The site on this globin from Patella poses a problem of mixed chemistry. Its helices set acidic and basic side chains among polar groups and small nonpolar patches, so a binder has to fit the shape while finding partners for the charges and hydrogen-bonding groups it covers. The binder here is a nanobody. All structures and binding outcomes come from a computer model, with nothing measured at the bench.

Target sequence: MTTICNMGCGSSQNGTTGSETMLTKQDEELIRTSWAEFKNGDVVMDGLHMYYRFFETNPEAKEFFGFAKEGEVNAENNKFRAHVKNVFDIVGGAVDGMDNITEVKEICYDLGVRHKAYGVPSKYFKVVGNSLIYALDRKLHLDSNTKKAWVRLYSIIESEAKRGMAAA

Starting nanobody: QVQLQESGGGLVQPGGSLRLSCAASGSISKINEMGWYRQAPGKQREPVAISFSSGDTNYAEPVKGRFTISRDNAQNKVYLQMNSLKPEDTAVYYCWLLDLGSRRQSWGQGTQVTVSS

Structure prediction before any mutation:
Amino acid sequence: MTTICNMGCGSSQNGTTGSETMLTKQDEELIRTSWAEFKNGDVVMDGLHMYYRFFETNPEAKEFFGFAKEGEVNAENNKFRAHVKNVFDIVGGAVDGMDNITEVKEICYDLGVRHKAYGVPSKYFKVVGNSLIYALDRKLHLDSNTKKAWVRLYSIIESEAKRGMAAA
Amino acid sequence: QVQLQESGGGLVQPGGSLRLSCAASGSISKINEMGWYRQAPGKQREPVAISFSSGDTNYAEPVKGRFTISRDNAQNKVYLQMNSLKPEDTAVYYCWLLDLGSRRQSWGQGTQVTVSS
């Protein structure tokens, strides 16, 4: 039932690095350009591959997704399509908000609070991020710098989501 | 700029049902989240149910199977059907909207739900 609605990567709030993860202007440009290209296609259909990958590598996670418990995980499942649209709508919001990352962080913190209430284990935030980047890369064949830029963005999101989850 | 108006709260016996409604007005982007939070006396506000403009939904564990959220995207309204109500559901229920275009949250004034044992 409960959705891991996307987006989050490790950050300095996890205490794992000496410096806070920051987006450079080049990072932002690479993310905006690649995101615009991804949106030029069929975002939902291309985005389904995020979850094909996620469940391939974590089949036990299906219990946390209503669309996966109640039907086949394929393009014909309307609930699955709606979930993927939701996830990528949130990704788009984060991309649009990179120039005011504080607002994005607040949204991600609350996303973490909500996922705690949904009963979703925090470990899936990392796996979901890897799967998001896989789906982008599958469609766009991202170069190394663009992939790293997406990893940095996701790490900010994951850190804030985990912080929100821990505080709940 | 966004205004949220709740209705439908009240007093109900355990096992009873209530339907909450919320209408959003103002400048709202097409991509948004609407839903319900609640706050019991002496507790922090907590999420209850969220309906996404995509058609996706999420529910907090304590309400799964008992509450159903639905929305009318054309009118920017969201509804919460609350069945099998328990005394622990007693709280002020707040309508909530996150506009993903502006990245702003909006809150309603709240409507009291009381489940008397």

Numbering runs sequentially along each chain, without an antibody scheme. At the start, the nanobody's CDR2 loop lies against target A82, H83, K85 and N86, while CDR3 reaches target E103 and I107. CDR1 and the framework meet the stretch from target D110 to Y118, and binder I31 touches target D89. Each trial alters the current lead, initially this design, and is compared with it.

## Trial 1: positions 54 and 57

Q: What happens with S54R and T57I, both in CDR2?

A: The pair is predicted to bind worse. Binder S54 hydrogen-bonds to the backbone of target A82 and rests against K85 and N86. Arginine keeps K85 and forms a salt bridge with target D89, but gives up the others. Position 57 has no steady contact either way, though its effect cannot be separated out.

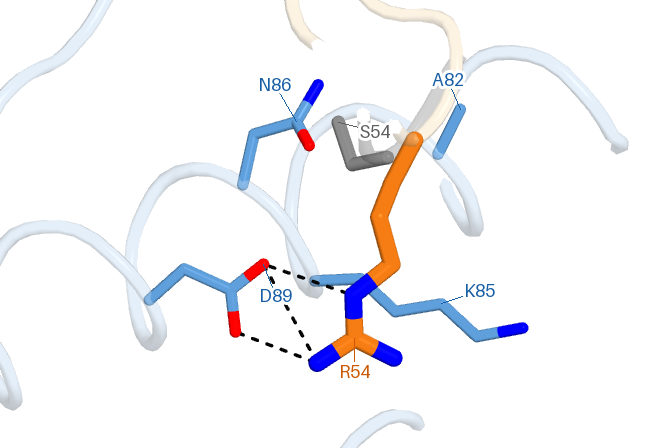
S54R near target A82, K85, N86 and D89, with the old side chain gray, the new one orange and the target's residues blue. Each close-up shows one of several predicted models, with close polar atoms joined by dashes; a bond that most other predictions lack is treated as absent in the text.

## Trial 2: positions 53 and 104

Q: How does the nanobody take S53V in CDR2 with R104W in CDR3?

A: Predicted binding is far worse. Neither original residue holds steadily to the target, yet the model cannot place this variant with confidence, leaving no reliable contacts to explain the result.

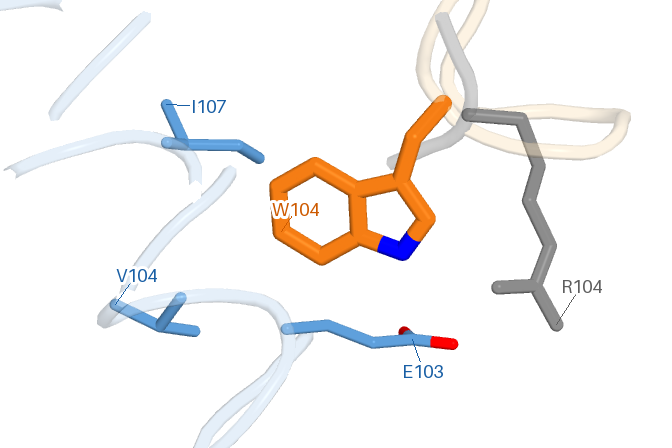
R104W, laid onto the earlier design's pose, near target E103, V104 and I107.

## Trial 3: position 103

Q: What does R103T do in CDR3?

A: The variant is predicted to bind worse. Binder R103 lies along target G97 and I107 and makes a salt bridge with target E103. Short, neutral threonine keeps only G97, and the nanobody shifts. Lost reach and charge are plausible causes.

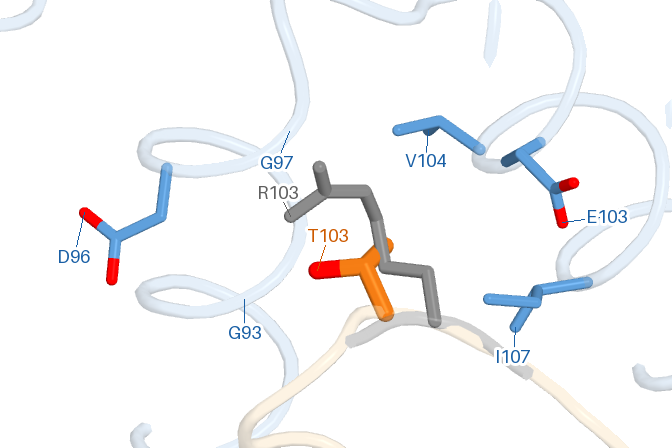
R103T with target G97, E103 and I107.

## Trial 4: position 50

Q: What if I50V trims a carbon from CDR2?

A: The model predicts worse binding. Isoleucine rests against target R114, whereas valine meets target Y118. The nanobody repositions, bringing its K30 near both D89 and the like-charged K85 on the target, and losing the S54 hydrogen bond to target A82. The cost may lie in this wider rearrangement.

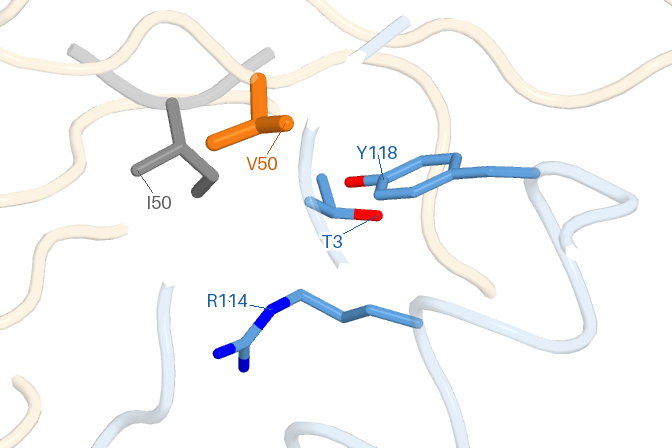
I50V with target R114 and Y118.

## Trial 5: position 100

Q: How does L100K fare in CDR3?

A: It is expected to bind far worse. Binder L100 only grazes target D89, I90 and G93. Lysine might seem a match for the aspartate, but no dependable pose emerges. This spot may prefer a nonpolar side chain.

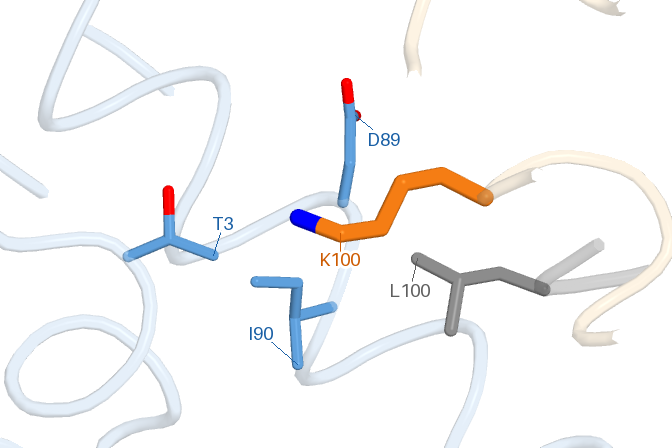
L100K near target D89 and I90.

## Trial 6: position 102

Q: What comes of S102R, also in CDR3?

A: Modelled binding is much worse. The serine brushes target E103, but arginine finds no lasting partner. Elsewhere, binder I31 leaves target D89 and binder S54 loses its backbone hydrogen bond. A nearby acid does not guarantee a salt bridge.

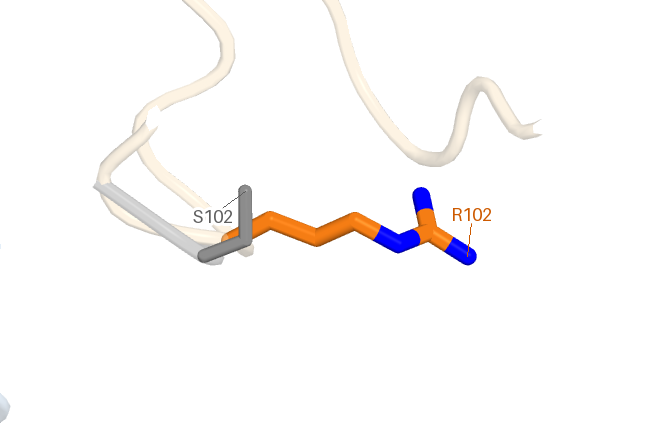
S102R, with no target residue close enough to be drawn.

## Trial 7: position 54

Q: What happens with S54L alone?

A: The design is predicted to bind far worse. Leucine touches target A82 and K85 but has no hydroxyl for hydrogen bonding, and nearby binder D56 loses target H83. As with arginine, a larger residue seems to fit this polar corner poorly.

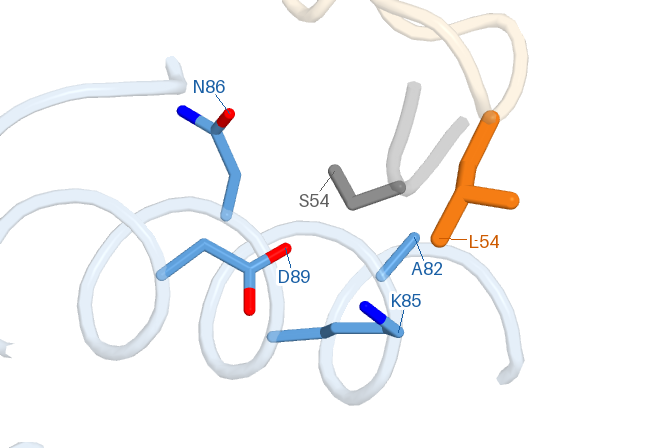
S54L with target A82, K85 and N86.

## Trial 8: position 56

Q: What does D56H do in CDR2?

A: It makes predicted binding far worse. The aspartate hydrogen-bonds to target H83 and N86, while histidine keeps only H83. A carboxylate, able to accept hydrogen bonds through both oxygens, may suit these neighbours better than a ring.

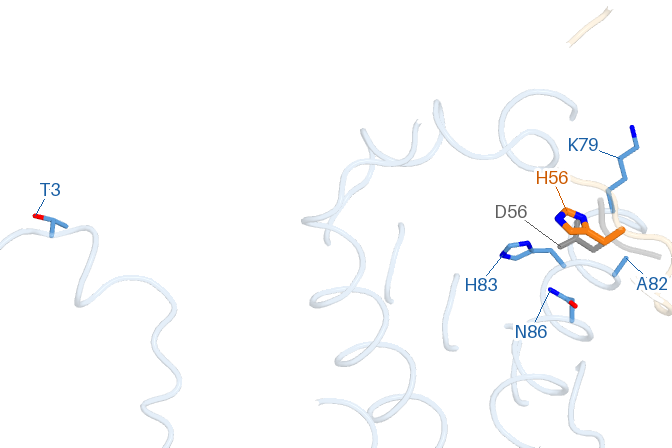
D56H with target H83 and N86.

## Trial 9: position 103

Q: How does R103Q compare?

A: The prediction is for far worse binding. Glutamine hydrogen-bonds to the backbone of target D96 but loses arginine's contacts with target G97, E103 and I107. A second neutral replacement strengthens the case for a long, positive side chain.

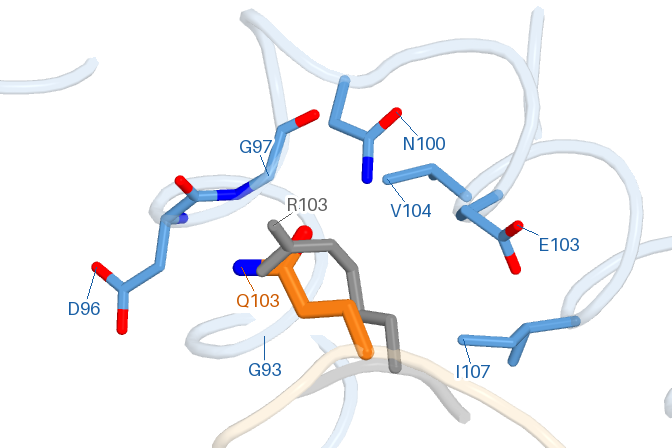
R103Q with target D96, G97, E103 and I107.

## Trial 10: position 104

Q: What about R104Y on its own?

A: This variant is computed to bind far worse. Neither side chain settles against the target. Binder D56 loses its hydrogen bond to target N86, but the contacts do little to explain so large a drop.

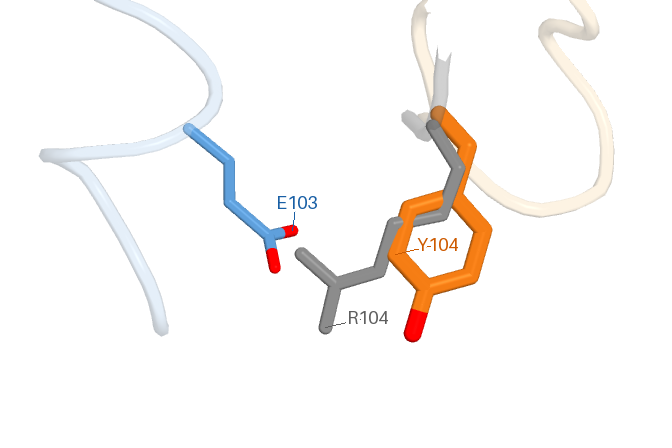
R104Y near target E103.

## Trial 11: position 52

Q: What if F52S removes a ring from CDR2?

A: The design is predicted to bind better and becomes the current lead. Phenylalanine presses against target N86, which serine only skims. The nanobody shifts: its N32 hydrogen-bonds to target N86 and its K30 pairs with target D89, while its S54 lets go of target A82. The ring may have crowded a polar spot, though a similar shift accompanied I50V, so these contacts are an incomplete explanation.

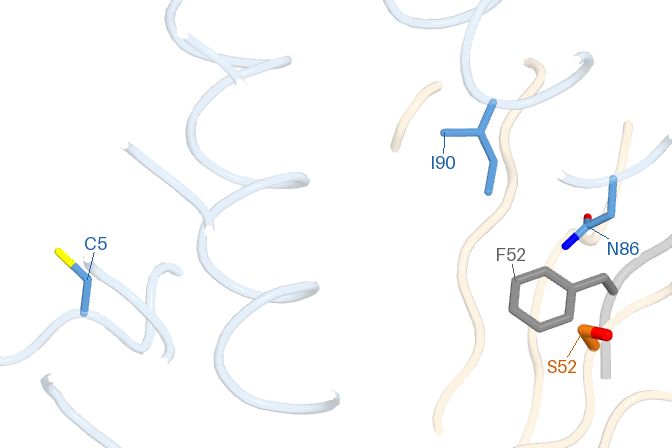
F52S with target N86 and I90.

## Trial 12: positions 56 and 104

Q: What follows from D56E with R104K, both preserving charge?

A: Predicted binding is better, and both changes join the current lead. The longer glutamate keeps the hydrogen bond to target H83 and also lies against that residue. Binder S54 regains the target A82 backbone, Y37 hydrogen-bonds to target D110, and K30 leaves target K85 and D89. Binder K104 has no steady contact, but neither change can be credited alone.

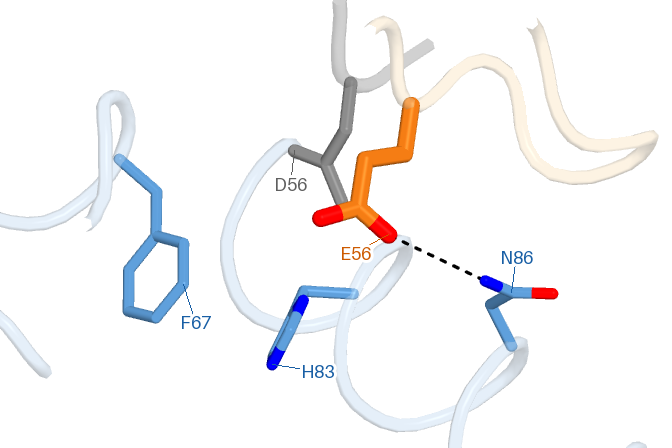
D56E with target H83 and N86.

## Trial 13: positions 100 and 103

Q: How do L100N and R103Q fare together?

A: They are predicted to bind far worse. Asparagine trades leucine's packing on target D89 for a hydrogen bond to its backbone and a contact with I90. Glutamine still touches target I107 but loses the salt bridge to target E103. R103Q was already costly alone, so asparagine's share is unclear.

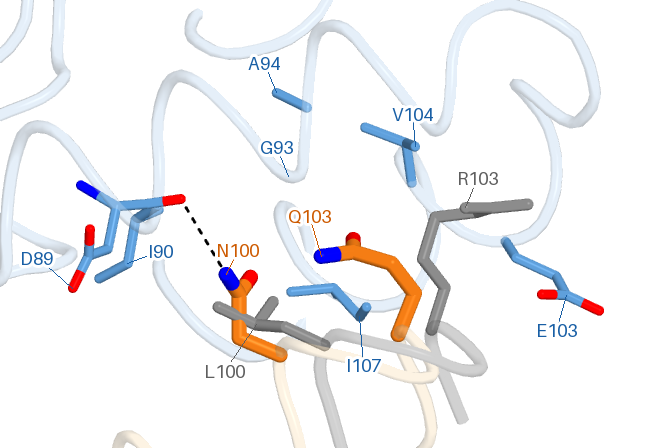
R103Q and L100N with target D89, I90, E103 and I107.

## Trial 14: positions 56 and 98

Q: What happens when E56K reverses a charge and L98D adds one in CDR3?

A: Expected binding becomes much worse. Lysine still hydrogen-bonds to target H83 and adds contacts with A82 and N86. Aspartate gives up leucine's nonpolar contact with target I107 and only brushes R114. Either the lost acid or the lost leucine could be responsible.

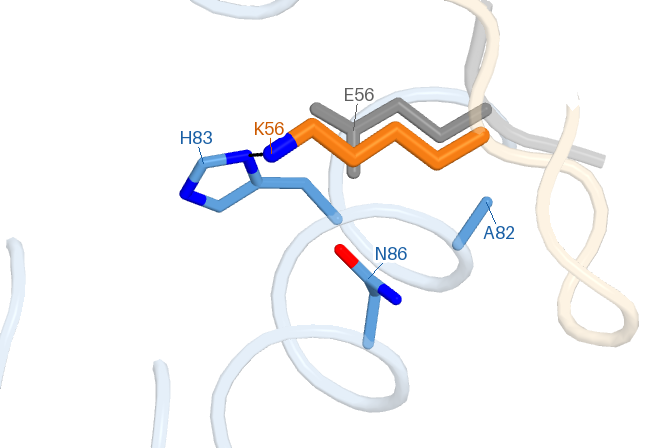
E56K with target A82, H83 and N86.

## Trial 15: position 59

Q: What does Y59F do in CDR2?

A: Predicted binding stays about the same, and the change is not kept. Both rings just graze target A117 and Y118, suggesting that the hydroxyl contributes little.

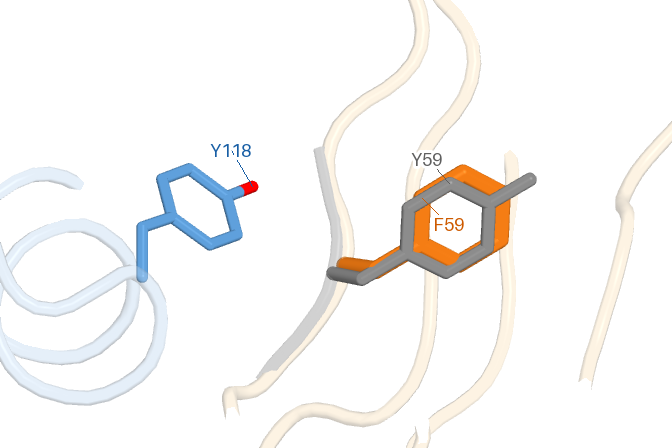
Y59F near target Y118.

## Trial 16: positions 50 and 103

Q: What about I50V combined with R103K?

A: The model predicts essentially unchanged binding, so the current lead stands. Valine loosens the contact with target R114. Lysine lies along target D96, G97, E103 and I107, without arginine's salt bridge. Length and positive charge may be enough here, although the paired change complicates that reading.

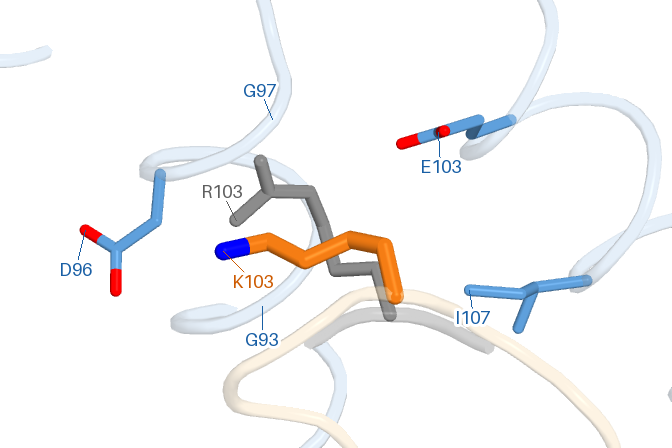
R103K with target D96, G97, E103 and I107.

## Trial 17: position 59

Q: How does Y59L fare?

A: It is predicted to bind better and enters the current lead. Leucine leaves target A117 and makes only glancing contact with Y118. Farther off, binder I31 meets target D89 and binder S54 meets target N86. Since phenylalanine made little difference, removing the ring may help indirectly by letting the nanobody settle.

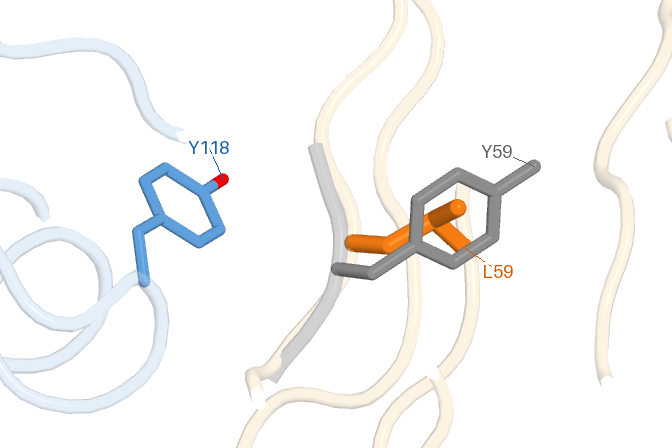
Y59L near target Y118.

## Trial 18: position 54

Q: What happens with the flexible side chain of S54M?

A: The variant is predicted to bind worse and is set aside. Methionine keeps target K85 but loses N86 and the A82 backbone hydrogen bond. Binder E56 also loses its hydrogen bond to target N86. Again, bulk seems unwelcome here.

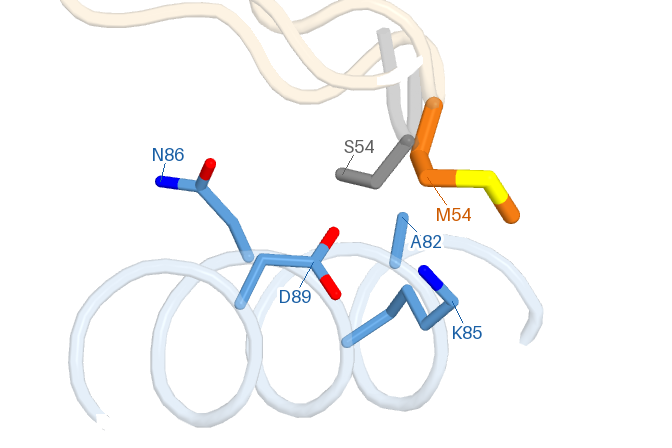
S54M with target A82, K85 and N86.

## The resulting design

The best design overall carries F52S, D56E, Y59L and R104K. It is predicted to bind far better than the start, with a confidently modelled interface.

Final nanobody: QVQLQESGGGLVQPGGSLRLSCAASGSISKINEMGWYRQAPGKQREPVAISSSSGETNLAEPVKGRFTISRDNAQNKVYLQMNSLKPEDTAVYYCWLLDLGSRKQSWGQGTQVTVSS

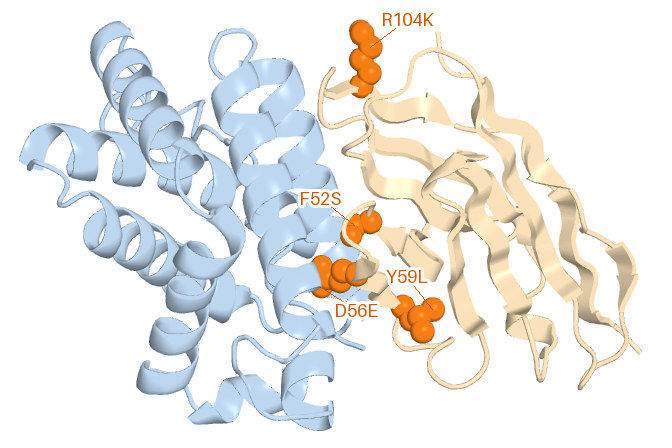
The whole final complex, with the target pale blue, the binder pale orange and the side chains that differ from the start as orange spheres.

## What this target wants

Around target A82 to N86, the predictions favor small polar residues at binder positions 52 and 54, serine in both cases, and an acid at 56 facing target H83 and N86. In CDR3 they favor a long, positive side chain at 103, spanning target G97, E103 and I107. Leucines at 98 and 100 cover target I107 and I90, though 98 was never changed alone. At the edge, leucine at 59 is preferred to an aromatic ring.

Other contacts were never directly tested: binder E33 pairs with target R114, Y37 hydrogen-bonds to target D110, P47 rests on target V113, R114 and A117, and E61 and K64 hold the target backbone at A117 and Y118.

The predictions argue against bulk at binder position 54, histidine at 56, lysine at 100, arginine at 102, neutral replacements at 103 and aromatics at 104, even though that last position makes no steady contact with the target.